User: A histidine on a strand near the N terminus marks this site on a DUF1883 domain-containing protein from Serratia. How does the starting nanobody meet it?

Target: MDFLHAQLHLKMGDVVEVHCDRPCTILLMDDAAFAGYTHGQPGRHHGGHCDELPARFTAPADGVWHVVIDAGQFNSALTHSINIYPVN

Starting nanobody: EVQLVESGGGLVQPGGSLRLSCAASGFTFSDYIMSWVRQAPGKGLEWVATIFQDESNKYYVDSVKGRFTISRDNAKKSLYLQMNSLRAEDTAVYYCARFNSGDDSTRLRKLDVHRGQGTLVTVSS

A model of the two together, with the target as the first chain:
Amino acid sequence: MDFLHAQLHLKMGDVVEVHCDRPCTILLMDDAAFAGYTHGQPGRHHGGHCDELPARFTAPADGVWHVVIDAGQFNSALTHSINIYPVN
Amino acid sequence: EVQLVESGGGLVQPGGSLRLSCAASGFTFSDYIMSWVRQAPGKGLEWVATIFQDESNKYYVDSVKGRFTISRDNAKKSLYLQMNSLRAEDTAVYYCARFNSGDDSTRLRKLDVHRGQGTLVTVSS
């Protein structure tokens, strides 16, 4: 598997902002979706291919969330950043 | 140094059961997402099951759902796979795998799956 990943503990309403130095797939997933993603199975996710950056996601619920950045063959040379803006 | 040591493989008849174990050392076991993966002869690597840091949060590939149970004991730094109703297609080398999860919430990291040496399961009449 060749993608970038972070496991985040978020509260409902927290905003996750993701910057990337090139167009790429940026996803926010729960545990079930992330487990399926590692198996190549389609699953529920937020986001997708991003032409407009930064990508922003509002956490739909409290809990553990997975952010993935996938730029295919460019994953090893990818420059990125992530910011989390708490709802409170 | 990270070490994962699998055990419990062997020869079993179709319909039989085996319990695989994985002893972990060299890292804080409870911090990591853990998986079982397998490689059948001449085939690519297949993910079998994943267990998250919450010992009750578990996911399986469809072909093993209802037959296999992944578990972990964070206190004993051990990962397990209970395999019931074994079939010929379950014949593979089974590996304990650790996700290199990002514990720094402000940076994403390349996912790096660290594996042990494997344990062979043969399901044959």
């Amino acid at each position: 598997m060749d993608f970038l990943h972070a496991q985040l503990h978020l509260k409902m309403g927290d905003v996750v902002e993701v910057h990337c130095d090139r167009p790429c797939t940026i996803l926010l997933m729960d545990d079930a979706a992330f487990a399926g993603y590692t198996h190549g199975q389609p699953g529920r996710h937020h986001g997708g291919h991003c032409d407009e950056l930064p990508a922003r996601f509002t956490a739909p619920a409290d809990g553990v969330w997975h952010v993935v950045i996938d730029a295919g063959q460019f994953n090893s040379a990818l420059t990125h950043s992530i910011n989390i803006y708490p709802v409170n | 140094e990270v070490q994962l040591v699998e055990s419990g493989g062997g020869l079993v008849q179709p319909g039989g059961s085996l319990r695989l174990s994985c002893a972990a050392s060299g890292f804080t076991f409870s911090d990591y997402i853990m998986s079982w993966v397998r490689q059948a002869p001449g085939k690519g690597l297949e993910w079998v099951a994943t267990i998250f840091q919450d010992e009750s949060n578990k996911y399986y590939v469809d072909s093993v759902k209802g037959r296999f149970t992944i578990s972990r004991d964070n206190a004993k730094k051990s990962l397990y796979l209970q395999m019931n109703s074994l079939r010929a297609e379950d014949t593979a080398v089974y590996y304990c795998a650790r996700f290199n999860s990002g514990d720094d919430s402000t940076r994403l990291r390349k996912l790096d799956v660290h594996r042990g040496q494997g344990t062979l399961v043969t399901v044959s009449s």

Reply: The structures and outcomes here are all computed predictions about the interface, not measurements. Numbering is sequential along each chain and follows no antibody scheme.

That histidine is target His5, whose backbone pairs with Arg109 in the binder's CDR3. Nearby, binder Leu111 pairs with target Phe3, and binder Lys110 forms a salt bridge with target Asp2. In CDR2, Phe52 and Tyr59 cover the target helix around Asp31 and Ala35.

User: Can the binder substitution p.Leu108Glu be regarded as beneficial?

Reply: No, it is predicted to be detrimental. Leu108 in CDR3 nestles among target residues including Leu4, Val67, Ile69 and Ile82. The glutamate variant has no reliable placement, plausibly because burying a charge in this greasy patch is costly. The start remains the current lead.

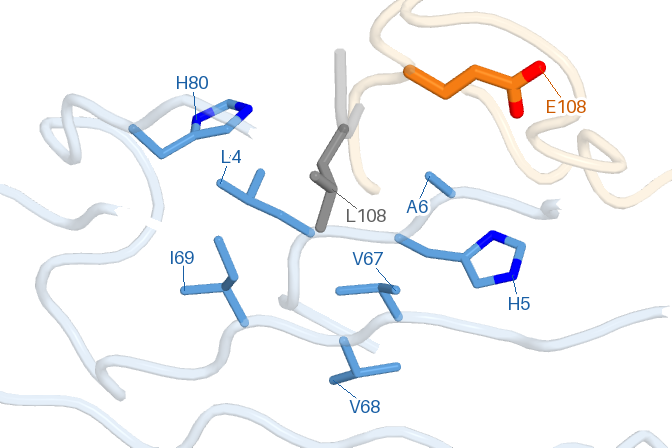
p.Leu108Glu is overlaid on the earlier pose near target Leu4, Val67 and Ile69, with the old side chain gray, the new one orange and target residues blue. Only one of the repeated predictions is pictured each time, with dashes for its possible hydrogen bonds; the description keeps to bonds found in a majority of the models.

User: Is p.Arg107Gly + p.Leu108Arg a gain or a loss for binding?

Reply: A predicted loss. Binder Arg107 only grazes target Ala6 and Ile82, while position 108 again brings a charge to the hydrophobic patch. That may be the larger problem, but the pose is uncertain and the effects cannot be separated.

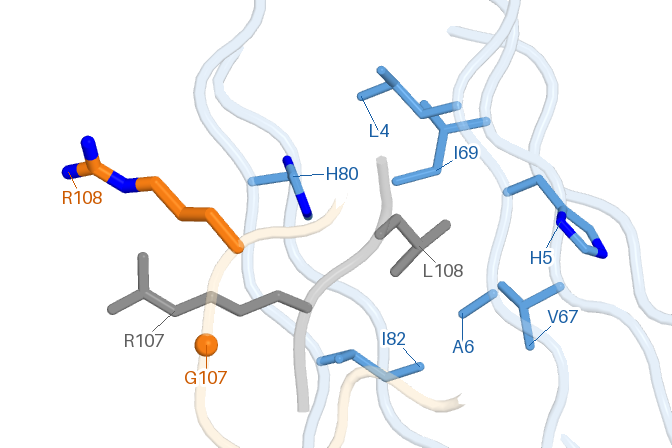
p.Arg107Gly + p.Leu108Arg is overlaid on the earlier pose near target Ala6, Ile69 and Ile82.

User: Is p.Ser105Tyr + p.Thr106Met tolerated without loss of affinity?

Reply: No, predicted affinity is lost. In CDR3, Ser105 brushes target Leu8 and Thr106 brushes target Ile82. Larger side chains may crowd the loop, though there is no dependable pose to confirm it.

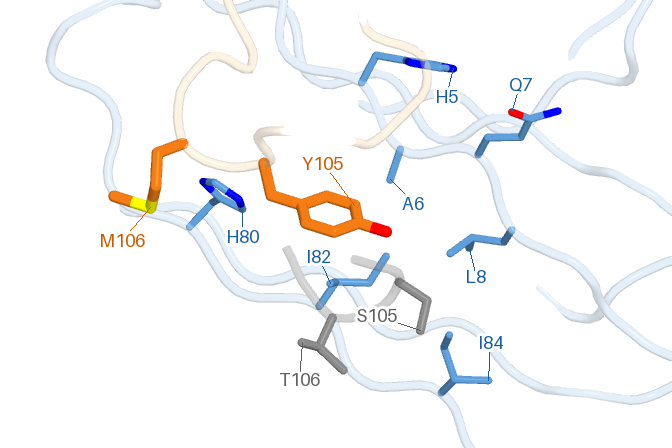
p.Ser105Tyr + p.Thr106Met is overlaid on the earlier pose near target Leu8, Ile82 and Ile84.

User: Is binding better after p.Phe99Leu + p.Leu111Val, or not?

Reply: Better, as modelled, and this becomes the current lead. In CDR3, Leu99 keeps phenylalanine's contact with target Thr38 and adds Met1 and Phe34. Binder Val111 retains the backbone pairing with target Phe3 and now touches His5, which also gains a hydrogen bond from the binder's Gly102 backbone. Smaller hydrophobic side chains may let the loop settle closer, though this step isolates neither.

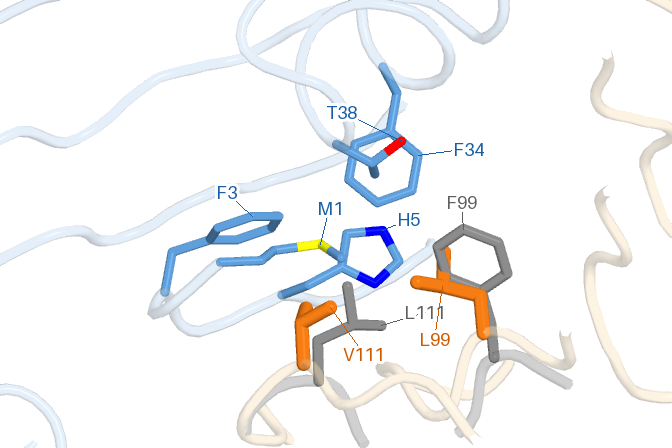
p.Phe99Leu + p.Leu111Val is shown with target Met1, Phe3, His5, Phe34 and Thr38.

User: Does p.Arg109Gly benefit engagement of the target?

Reply: No, it is computed to be detrimental. Backbone pairing with target His5 survives, and binder Leu108 gains contact with target Val67. However, binder Leu99 leaves target Phe34, and binder Gly102 loses its bond to His5. Glycine's flexibility probably loosens the paired stretch.

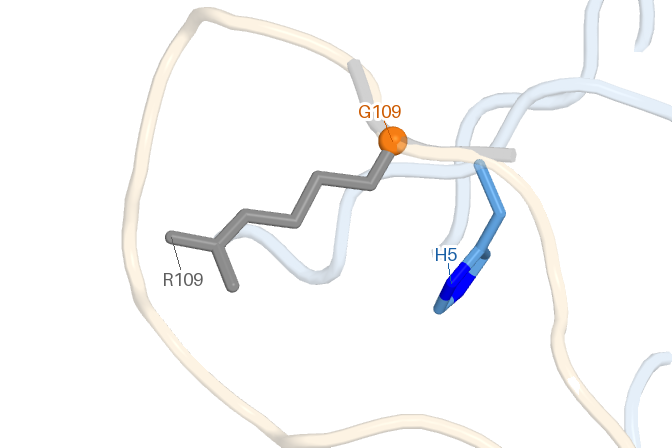
p.Arg109Gly is shown beside target His5.

User: Does p.Gln53Arg count as a gain or a loss?

Reply: A predicted gain, and it joins the current lead. This CDR2 position trades a hydrogen bond to target Gln7 for a glancing touch. Elsewhere, binder Ser35 and Val37 engage target His39, the serine with a hydrogen bond, while some packing against target Met1, Leu4 and Phe34 disappears. Arginine's own contacts do not explain the improvement.

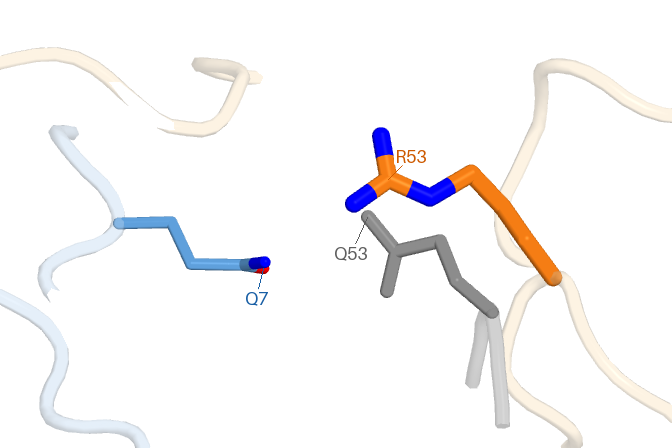
p.Gln53Arg is shown beside target Gln7.

User: Is p.Ser101Thr + p.Leu108Thr tolerated?

Reply: Yes, and predicted affinity even improves, so both enter the current lead. In CDR3, Thr101 keeps serine's contact with target His5 and reaches Phe34, which binder Leu99 releases. Binder Thr108 gives up target Ala6, Ile69 and Ile82 but stays against Leu4, His5 and His80, hydrogen bonding to the last. Binder Arg53 also bonds to target Gln7, and binder Lys110 regains target Leu4. Either threonine, or both, could account for the gain.

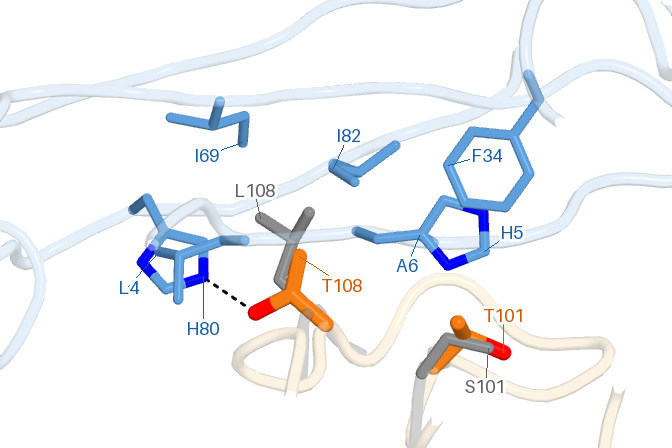
p.Ser101Thr + p.Leu108Thr is shown with target Leu4, His5, Phe34 and His80.

User: Is binding better with p.Arg53Ser + p.Ser105His?

Reply: No, it is predicted to be far worse. Target Gln7 loses both its hydrogen bond from binder Arg53 and its backbone pairing with binder Ser105. Ser53 seems too short to reach, and His105 only skims the strand. Binder Phe52 also slips off target Phe34.

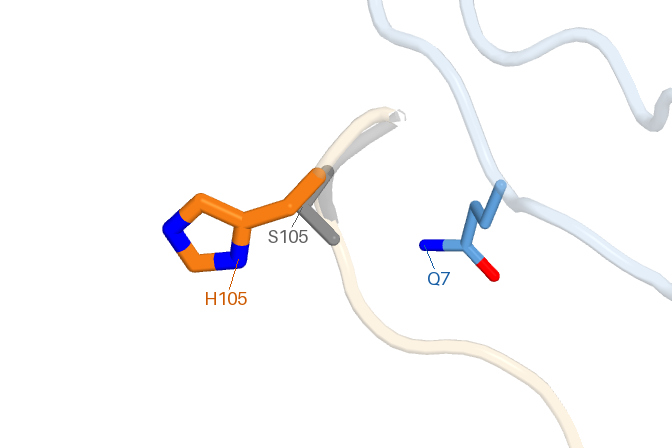
p.Ser105His is shown beside target Gln7.

User: Can p.Thr108Asn be considered beneficial?

Reply: No, it is strongly detrimental in the prediction. Binder Thr108 combines packing around target Leu4 and His5 with a hydrogen bond to His80, whereas the asparagine variant cannot be placed with confidence. Asparagine also offers hydrogen bonds, so threonine's methyl group and branched shape probably matter.

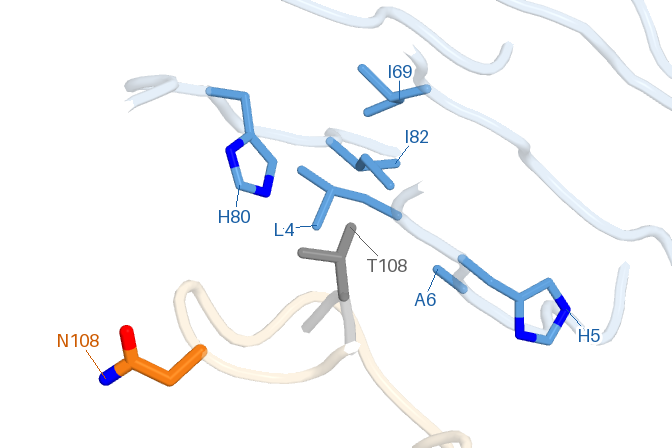
p.Thr108Asn is overlaid on the earlier pose near target Leu4, His5 and His80.

User: Is p.Gly102Ile a gain or a loss?

Reply: A large computed loss. The backbone hydrogen bond from this CDR3 glycine to target His5 vanishes, and isoleucine merely grazes Gln7. Binder Arg53 and Thr101 also lose their respective holds on target Gln7 and Phe34. The loop may need glycine's small size or backbone freedom here.

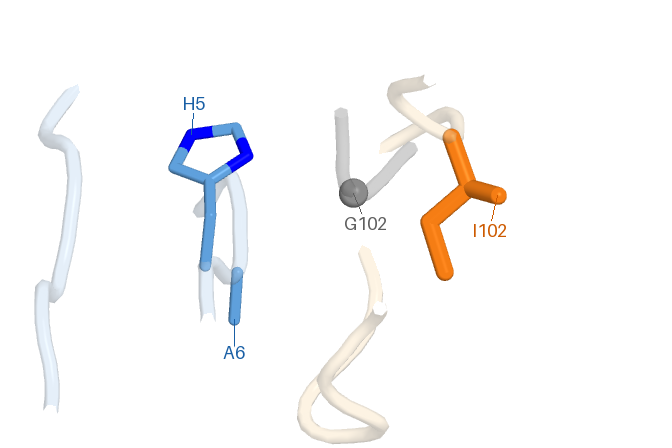
p.Gly102Ile is shown with target His5 and Ala6.

User: Is p.Val111Leu tolerated without losing affinity?

Reply: No, predicted affinity falls sharply. Binder Val111 pairs with target Phe3 and rests against His5, while restoring leucine leaves no trustworthy pose. This step isolates valine's value in the current lead, perhaps reflecting its compactness and preference for strands. Leucine does pair with Phe3 in the starting design, so the surroundings may matter.

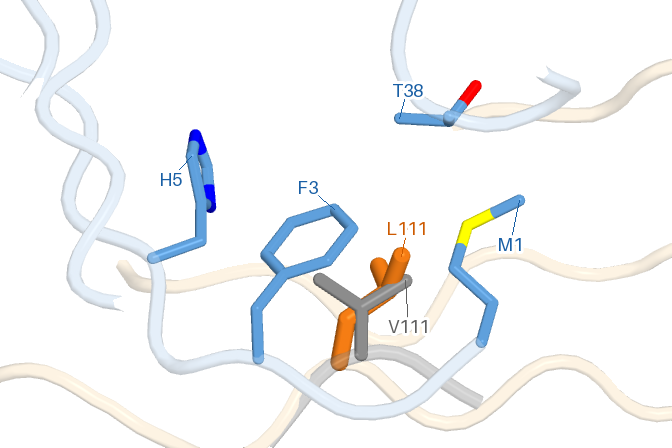
p.Val111Leu is shown with target Met1, Phe3, His5 and Thr38.

User: Is binding better after p.Thr101Ser + p.Arg109Glu, or not?

Reply: It is much worse, as modelled. Without the methyl group, binder Ser101 loses target Phe34 and scarcely meets His5. Binder Glu109 keeps the backbone pairing with His5 but reverses the charge. The lost packing suggests a role for threonine, though the charge change could contribute too.

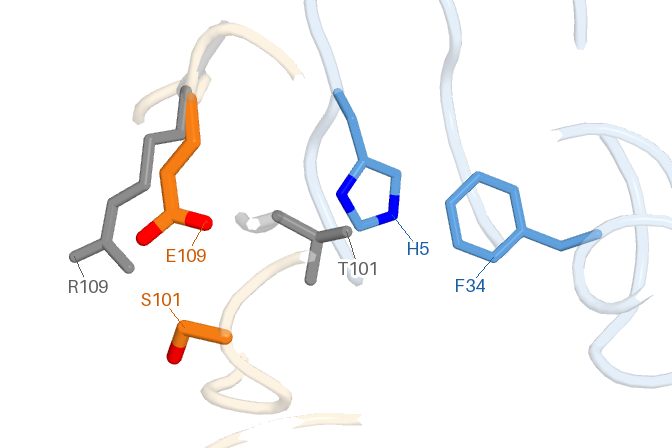
p.Thr101Ser + p.Arg109Glu is shown with target His5 and Phe34.

User: Is p.Asn57Thr + p.Lys110Leu beneficial for engagement?

Reply: No, it is predicted to be detrimental. In CDR2, Thr57 fails to keep asparagine's hydrogen bond to target Asp31. Binder Leu110 lies against target Asp2, Phe3 and Leu4, but forfeits lysine's salt bridge to Asp2 and hydrogen bond to Ser76. Packing apparently does not repay the lost polar contacts.

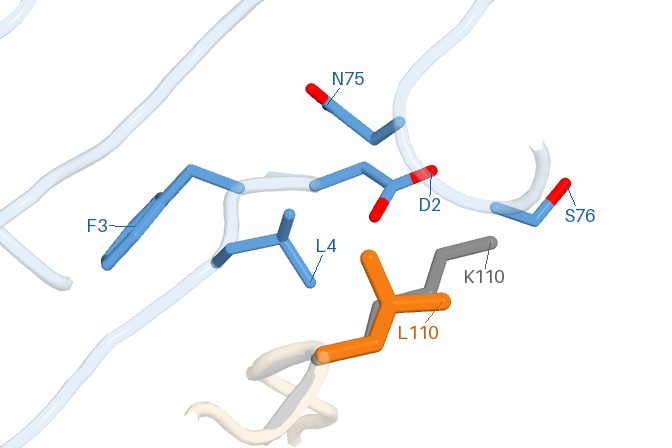
p.Lys110Leu is shown with target Asp2, Phe3, Leu4 and Ser76.

User: Would p.Gly102Tyr + p.Lys110Asn be a gain or a loss?

Reply: A large predicted loss. In the current lead, Gly102 bonds to target His5 and Lys110 reaches target Asp2 and Ser76. Tyrosine adds bulk, and asparagine is short and uncharged. Either could hurt, but the variant's placement is too uncertain to tell.

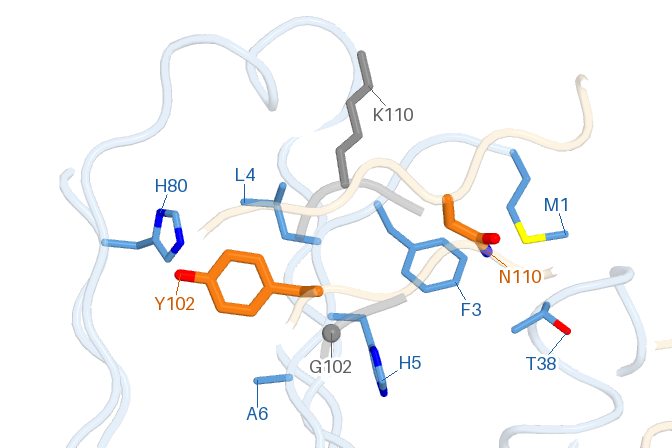
p.Gly102Tyr + p.Lys110Asn is overlaid on the earlier pose near target Phe3, Leu4 and His5.

User: Does affinity survive p.Thr50Val + p.Gly102Asp?

Reply: No, computed affinity drops steeply. Thr50 in CDR2 sits against target Ala35, and valine is similar in size. No convincing pose emerges. Replacing binder Gly102 is the likelier cause, given the result with isoleucine alone, but valine may share the blame.

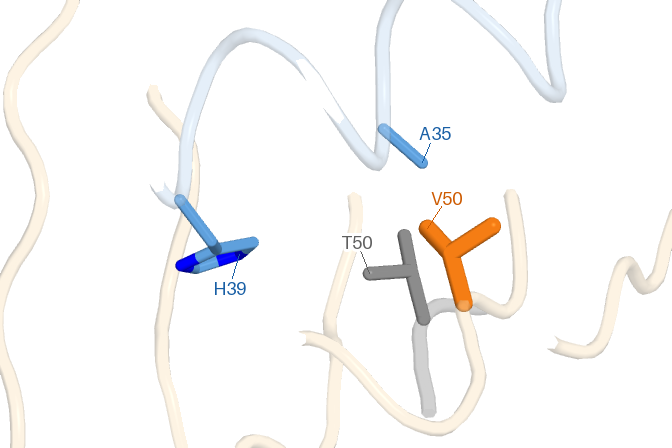
p.Thr50Val is shown with target Ala35 and His39.

User: Does binding improve after p.Leu99Tyr?

Reply: No, it is predicted to be worse. Binder Tyr99 keeps the contact with target Thr38 and adds a hydrogen bond to His39. Meanwhile, binder Ser35 loses its bond and packing with that histidine, and framework Trp47 leaves target Gly36. The larger ring seems to displace more than it supplies.

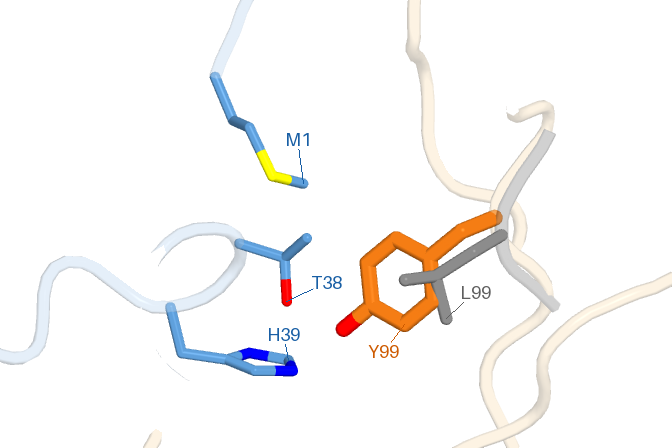
p.Leu99Tyr is shown with target Met1, Thr38 and His39.

User: Can p.Asp104Tyr + p.Lys110Leu be regarded as beneficial?

Reply: No, it is modelled as strongly detrimental. Asp104 in CDR3 hydrogen bonds to target Gln7 and His9, while tyrosine only leans on them and on Val64. Binder Leu110 again gives up the polar links to target Asp2 and Ser76. Both positions appear to favor polar partners, though neither is changed alone.

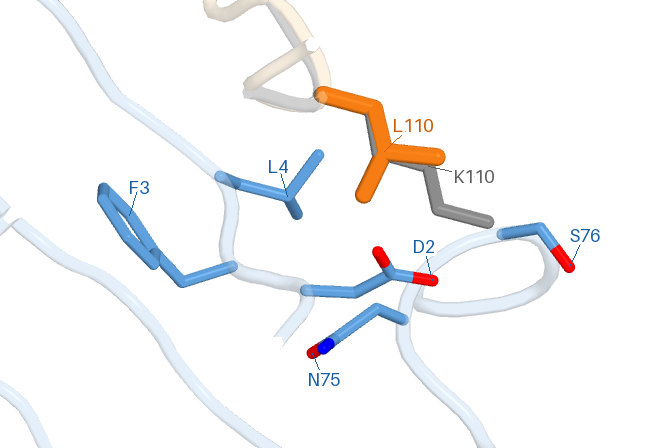
p.Lys110Leu is shown with target Asp2, Leu4, Asn75 and Ser76.

User: Which design ranks best overall?

Reply: The one carrying p.Gln53Arg + p.Phe99Leu + p.Ser101Thr + p.Leu108Thr + p.Leu111Val. Its predicted binding is far better than the start's, with moderate confidence in the interface.

Best design: EVQLVESGGGLVQPGGSLRLSCAASGFTFSDYIMSWVRQAPGKGLEWVATIFRDESNKYYVDSVKGRFTISRDNAKKSLYLQMNSLRAEDTAVYYCARLNTGDDSTRTRKVDVHRGQGTLVTVSS

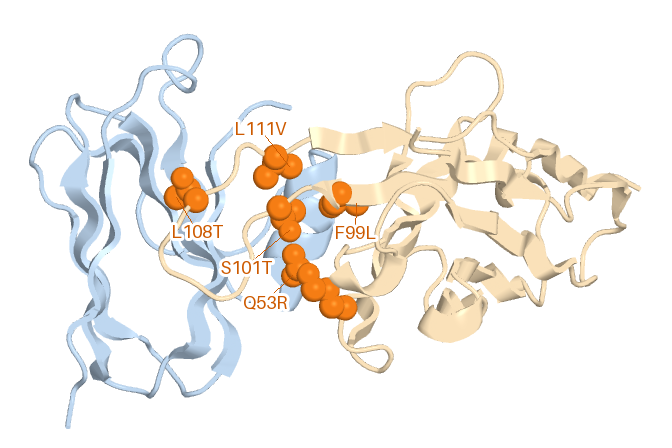
The whole complex shows the target in pale blue and the binder in pale orange, with side chains that differ from the start as orange spheres.

User: What does this target want from a binder?

Reply: The predictions favor a CDR3 that pairs with the target's N-terminal strand, with binder Ser105, Arg109 and Val111 opposite target Gln7, His5 and Phe3. Compact side chains suit the binder here: valine at 111, threonine at 101 and 108, leucine at 99 and glycine at 102.

They also favor polar partners around that core: binder Lys110 for target Asp2, binder Arg53 and Asp104 for target Gln7, and binder Asn57 and Ser35 for target Asp31 and His39, respectively. The binder's aromatic Trp47, Phe52 and Tyr59 cover the helix, though no step varies them.

The predictions disfavor charge or asparagine at binder position 108, replacing Gly102, glycine at 109, leucine at 111 and tyrosine at 99. Variants that trade the Lys110 salt bridge for extra packing also rank lower.